The target was a universal stress protein family protein from Bacteroidota.

Target sequence: MKKNVLIPTDFTIESLNVVKFLLQNRPNDCRYNIILLHGAQAPDTITELLFFSKSKMLASLSNRSFEEACGVIKNKYASGIASMRTDLFSGYTQAAFNNYLLANRIEEIYIPNSYHLHAKNPKSIDLLPFITKCKQPVNKIEWKTEALLPEKGSLAEIFYNGVVAN

Starting minibinder sequence: SKKEKRQKRLDENMAEVIEVVASNLSLEEKVKRLEKIHKEAFAQHQKEYDKDQEEDDNAFSFFILVLNLIYILKKMIKKAKQ

Co-folded model of the target and the binder:
Amino acid sequence: MKKNVLIPTDFTIESLNVVKFLLQNRPNDCRYNIILLHGAQAPDTITELLFFSKSKMLASLSNRSFEEACGVIKNKYASGIASMRTDLFSGYTQAAFNNYLLANRIEEIYIPNSYHLHAKNPKSIDLLPFITKCKQPVNKIEWKTEALLPEKGSLAEIFYNGVVAN
Amino acid sequence: SKKEKRQKRLDENMAEVIEVVASNLSLEEKVKRLEKIHKEAFAQHQKEYDKDQEEDDNAFSFFILVLNLIYILKKMIKKAKQ
């Protein structure tokens, strides 16, 4: 069966540890449709809203290391992933966030327990206040970071954080 | 195709939103029109949803756009009454 899940991201490889944990603990009969969601402040004028480009904003926030790490995850965990994509939430209200969840049929939300998601620029917003007030189940994920792992920010990091022995 | 049909409906909905926003209607009438557009488009989306298909990000961006427009207009109405 397929499950639609939401995971907030700050476009770091560290934030993908939630994805790795989810896939490592996947039930055998389950495949995930994954949305990696970043929050961004919407333009506050009508004209700017009408010309707002989500894809342009996502491109400005993402980076090659993050995109390559997503590719590695998609390949390594292909049997557990029906789809995985990044998206931007730019609504003003809890009602808009709830509408986003319903429109995407989100069933479960997974967030880091200890890792604090970073703002990528002044327009980034924290999704946690919206997530804590929604009706969907929210699962907090913890992982171990090993001291002898590869350099932070390198692509090799994706293989160690969140998937190294418990 | 189902994908082409959905895109055509999205384009029509977006044209209607732009027409409402650009009109000389009162702020209150603009809000009412946008709320109707959102409600009808969202209901149709929920009828057509299919987990096994790749989703089109443009449809989801449309719903948030309309809700953001409504939010801005309601804020303007509130300010005008003070």

All structures and effects on binding were computed, not measured.

## Variant 1: D57H+F60M

Both mutations lay in binder helix 3. D57 had formed a salt bridge with target R85 and a backbone hydrogen bond to K54, close to the like charge of target D87. F60 had rested against target A103 and N104.

D57H+F60M was predicted to favor complex formation and was carried forward. H57 lay against R85 and hydrogen-bonded to it, binder E55 took over the salt bridge, and M60 kept the phenylalanine's partners. Relief of repulsion near D87 may have helped, although neither mutation was tested alone.

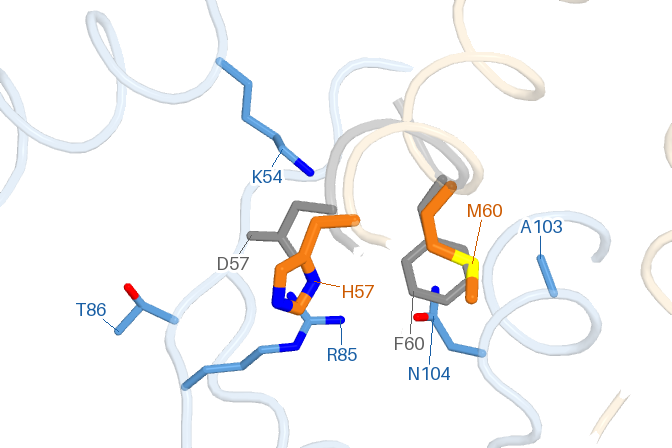
D57H+F60M is shown with old side chains in gray, new ones in orange, and target K54, R85, A103 and N104 in blue. These views use one predicted model apiece and draw its polar contacts as dashes; the description keeps to bonds found in a majority of the models.

## Variant 2: M60S

Serine replaced binder M60, which had contacted target A103 and N104. Against the best design so far, predicted binding was stronger, and M60S was kept. S60 hydrogen-bonded to N104, while binder Q46 gained hydrogen bonds to target L102 and R105. The smaller side chain probably let the helix settle more easily against this surface.

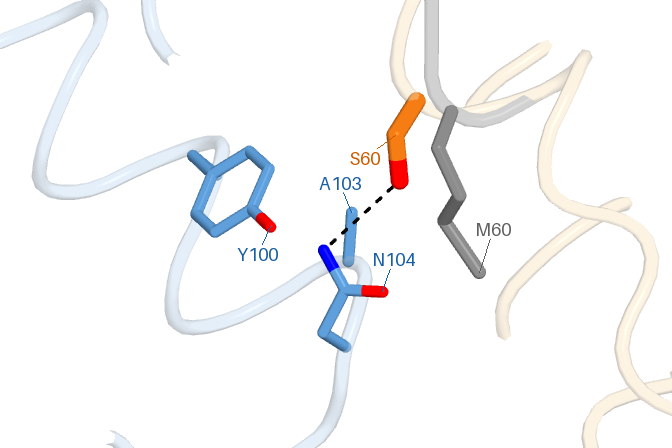
M60S is shown beside target Y100, A103 and N104.

## Variant 3: F42R

F42, in binder helix 2, had packed against target N99, L102 and A103. F42R greatly weakened the modelled interaction and was dropped. The arginine only grazed those residues, and binder Q46 and Y49 lost hydrogen bonds to the target. A flexible, charged side chain was probably a poor substitute for an aromatic ring on this largely nonpolar patch.

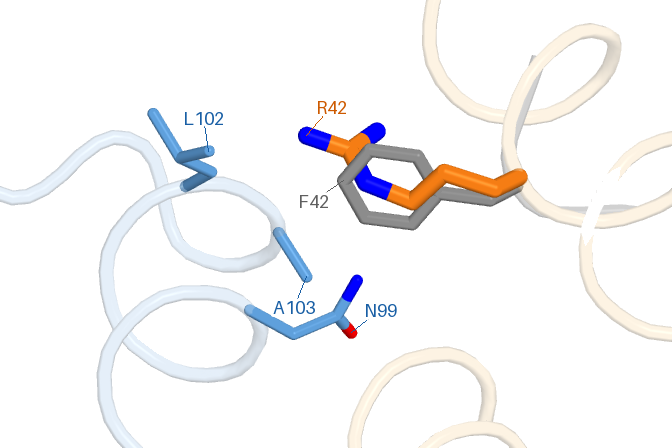
F42R is shown with target N99, L102 and A103.

## Variant 4: Q46M

Q46, in binder helix 2, had hydrogen-bonded to the backbone of target L102 and, through its own backbone, to R105. With Q46M, the binder was expected to bind about as well as before, and glutamine stayed. M46 leaned on L102, so nonpolar contact may have replaced hydrogen bonds that contributed little.

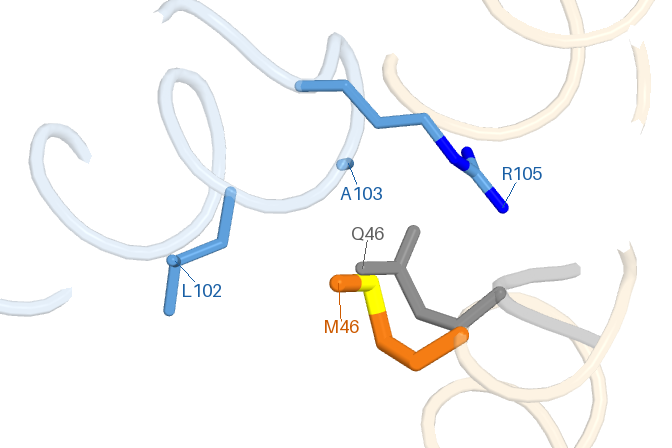
Q46M is shown near target L102, A103 and R105.

## Variant 5: H57Y

Binder H57 had both touched and hydrogen-bonded to target R85. For H57Y, computed binding held steady, and histidine was retained. Tyrosine preserved the packing on R85 without the hydrogen bond, suggesting that a ring at this position served adequately without that bond.

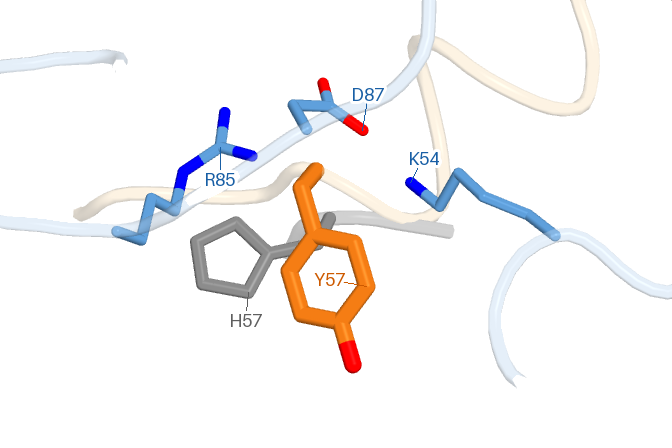
H57Y is shown with target K54, R85 and D87.

## Variant 6: S60F+I64V

In binder helix 3, S60 had hydrogen-bonded to target N104, and I64 had nestled against target F89 and Y100. S60F+I64V was predicted to disfavor complex formation and was not kept.

F60 contacted A103 and N104 without the hydrogen bond, while V64 still reached both aromatic residues. Renewed bulk at position 60 was a plausible cause, given the M60S result, but shortening residue 64 could also have contributed.

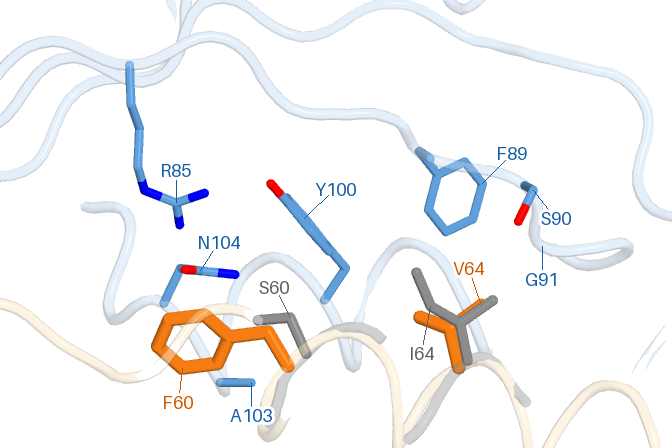
S60F+I64V is shown with target F89, Y100, A103 and N104.

## Variant 7: F63P

F63, within binder helix 3, had rested on target A103. Relative to the best design so far, F63P gave far weaker predicted binding and was discarded. P63 only brushed target N99, and binder K51 lost its salt bridge to target E107. Proline lacks the amide hydrogen needed for helical hydrogen bonding, so it probably disturbed the main binding helix.

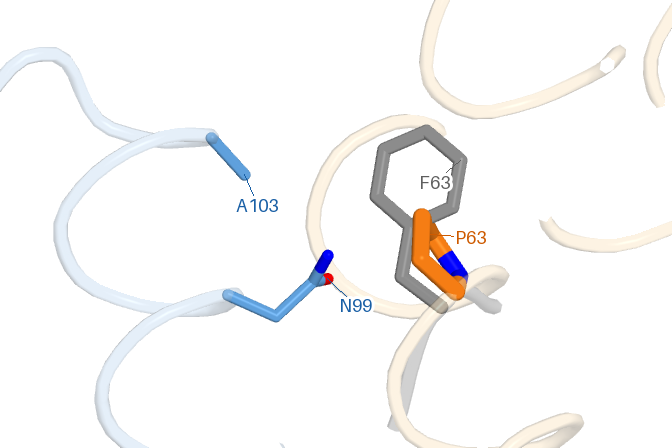
F63P is shown beside target N99 and A103.

## Variant 8: Q46L

Leucine replaced binder Q46, the hydrogen-bonding partner of target L102 and R105. Q46L left the modelled interaction essentially unchanged and was not adopted. The backbone bond to R105 survived, whereas the bond to L102 disappeared. Together with Q46M, this suggested that the glutamine amide was dispensable.

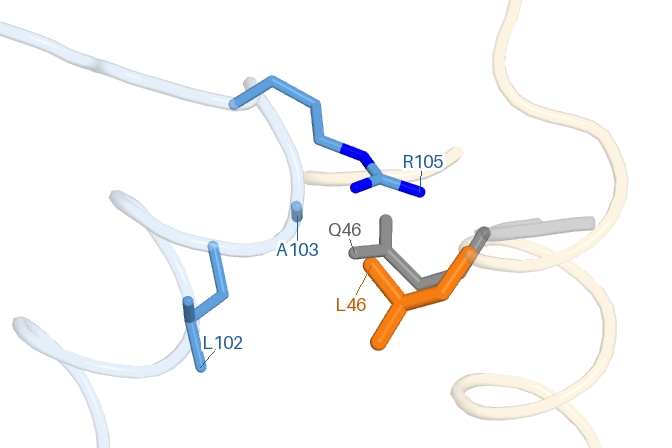
Q46L is shown with target L102, A103 and R105.

## Variant 9: I64W+N68V

In binder helix 3, I64 had contacted target F89 and Y100. N68 had fitted against target L49 and Y92 while hydrogen-bonding to the backbone of S90 and Y92.

With I64W+N68V, the binder was expected to bind far worse, and the pair was rejected. No reliable binding pose emerged, so new contacts could not be assigned. Tryptophan may have crowded the interface, and valine's side chain could not supply hydrogen bonds, but the effects were not separated.

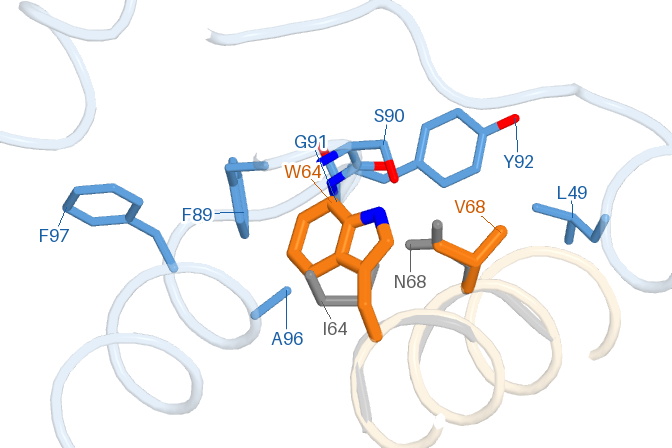
I64W+N68V, laid onto the earlier design's pose, is shown with target L49, F89, S90, Y92 and A96.

## Variant 10: L73V

L73, in binder helix 3, had made only marginal contact with target I46. For L73V, predicted binding was steady, and leucine remained. Valine likewise skimmed I46, consistent with a peripheral position where side-chain length mattered little.

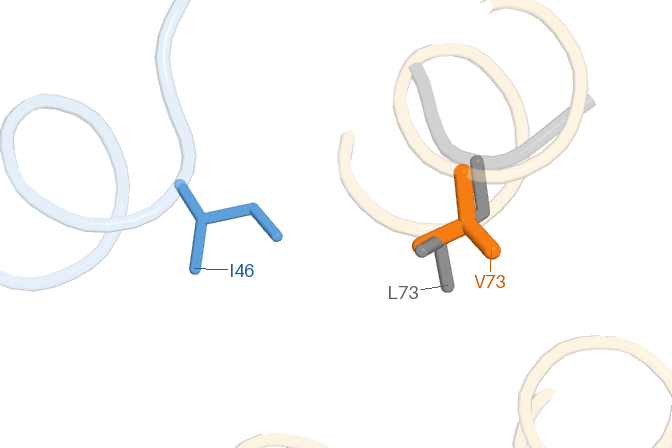
L73V is shown next to target I46.

## Variant 11: K51Q+N68W

K51, in a binder loop, had touched target N4, hydrogen-bonded to the K2 backbone and formed a salt bridge with E107. Binder N68 had engaged target L49 and Y92 and the backbone of S90 and Y92.

K51Q+N68W was predicted to strongly disfavor complex formation and was dropped. The binder could not be placed with confidence. This variant and I64W+N68V both removed N68, pointing to a need for its compact, polar side chain, although neither isolated that position.

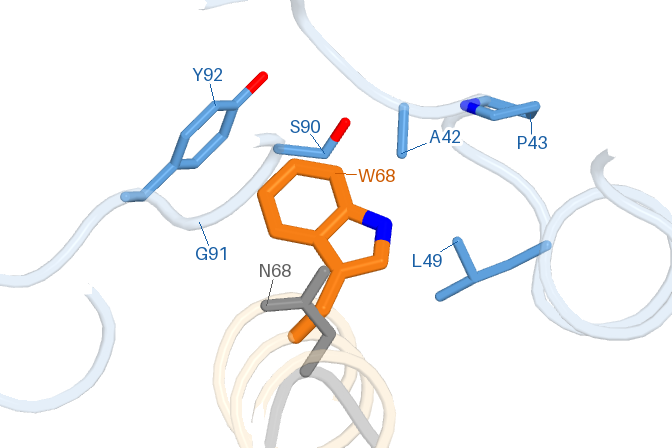
N68W is shown with target L49, S90, G91 and Y92.

## Variant 12: D56L

D56, in binder helix 3, had made no consistent contact with the target. Compared with the best design so far, D56L gave stronger computed binding and was carried forward.

L56 packed against target N104 and R105. Binder H45 gained packing and hydrogen bonds with R105, while binder Q46 and Y49 gave up hydrogen bonds. Leucine probably extended the interface by covering the nonpolar portions of these polar target side chains, a role poorly suited to aspartate.

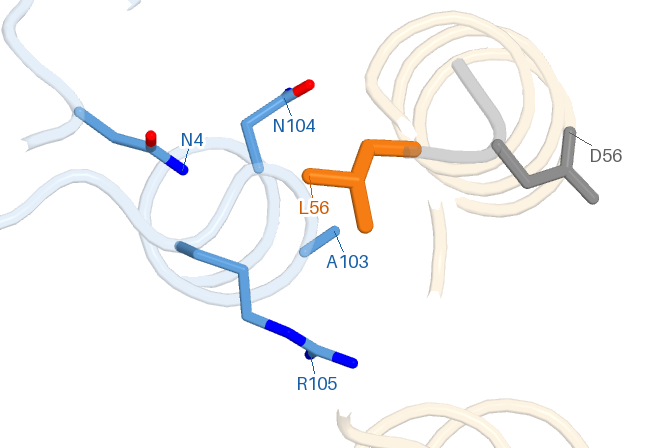
D56L is shown with target N4, A103, N104 and R105, with the old binder laid onto the new pose.

## Variant 13: F63L+L69I

In binder helix 3, F63 had contacted target A103, and L69 had covered target I46, L49 and L50. F63L+L69I left the predicted interaction about the same and was not kept.

L63 only lightly touched target N99 and A103, and I69 retained just I46. Binder V21 and I72 gained contact with I46, perhaps compensating. The tolerance of leucine at position 63 suggested that the proline penalty arose mainly from the backbone.

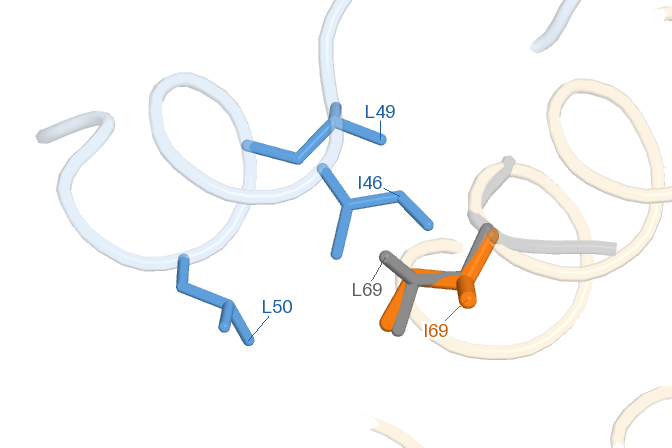
L69I is shown against target I46, L49 and L50.

## Variant 14: S60A

Binder S60 had lain against target Y100 and hydrogen-bonded to N104. With S60A, the binder was expected to bind about equally well, and serine stayed. Alanine lost the hydrogen bond and only grazed target Y100, A103 and N104. Small size therefore seemed to explain serine's advantage over methionine better than hydrogen bonding did.

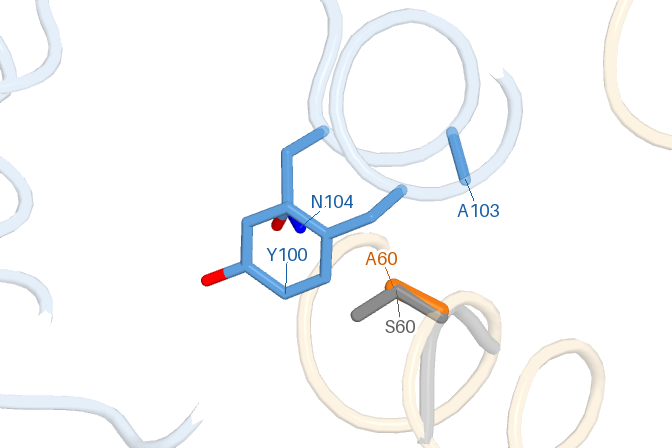
S60A is shown with target Y100, A103 and N104.

## Variant 15: H38S

H38, in binder helix 2, had hydrogen-bonded to target N99. For H38S, modelled binding remained level, and the mutation was not adopted. S38 had no persistent target contact. The lost bond probably offered little over hydrogen bonding to water.

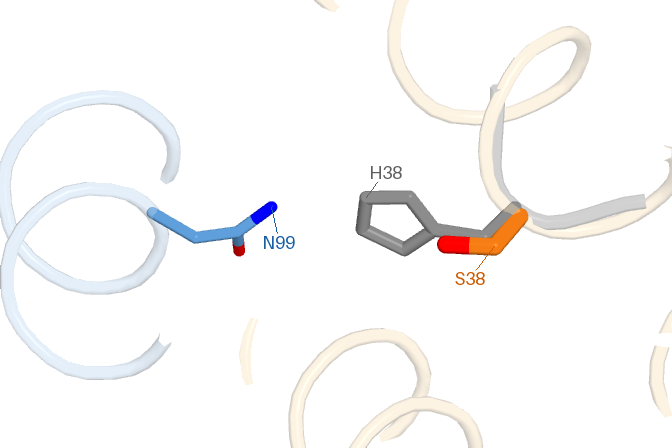
H38S is shown beside target N99.

## Variant 16: Y71D

Y71, in binder helix 3, had lain across target loop residues Y92 and T93. Y71D was predicted to leave complex formation largely unaffected, and tyrosine was retained. D71 still touched Y92, and binder I72 gained contact with target I46. The position may have been exposed enough to accommodate a charge.

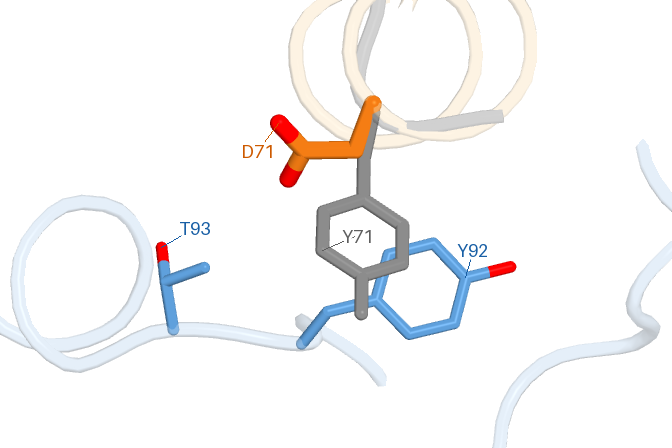
Y71D is shown with target Y92 and T93.

## Variant 17: M76Q

M76, in binder helix 3, had scarcely reached target I46. M76Q and the best design so far were about equivalent in predicted binding, so methionine remained. Glutamine made similarly faint contact, suggesting that this position lay at the margin of the interface.

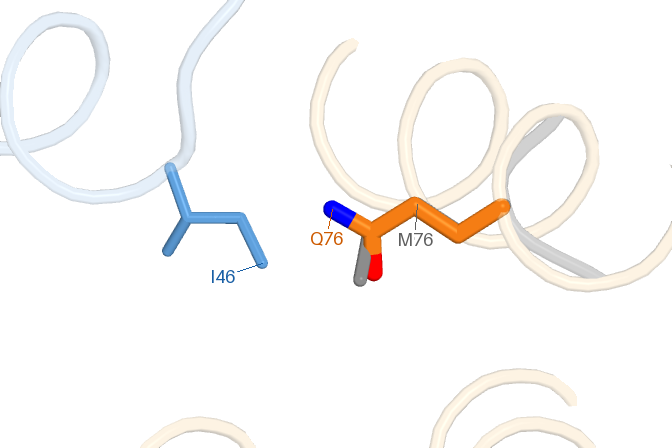
M76Q is shown near target I46.

## Best design and target preferences

The best design overall was variant 12, which carried D56L+D57H+F60S relative to the start. It was predicted to bind far better than the starting design, with a confidently modelled interface.

Final sequence: SKKEKRQKRLDENMAEVIEVVASNLSLEEKVKRLEKIHKEAFAQHQKEYDKDQEELHNASSFFILVLNLIYILKKMIKKAKQ

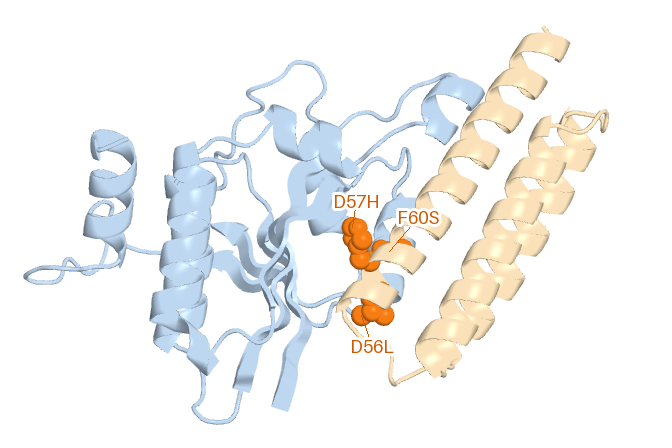
The final complex is shown with the target in pale blue, the binder in pale orange and the side chains that differ from the start as orange spheres.

The predictions favored a largely nonpolar face across binder helices 2 and 3. Binder F42 covered target N99, L102 and A103, I64 met target F89, A96 and Y100, and L65 and L69 lay on the target patch around L49. Within that face, binder N68 supplied a compact amide that bonded to the target backbone at S90. The evidence for positions 64 and 68 came only from paired mutations, and position 65 was never varied.

The predictions also favored leucine at binder position 56, against target N104 and R105, and a small residue, serine or alanine, at 60. Histidine and tyrosine served about equally at 57, beside target R85. Binder positions 38, 46, 71, 73 and 76 tolerated the substitutions tried, as did 63 and 69 when given other hydrophobic residues together.

The predictions argued most clearly against arginine at binder position 42, proline at 63 and bulk at 60. More tentatively, they disfavored replacing N68, placing tryptophan at 64, or leaving an acidic residue at 57 next to target D87.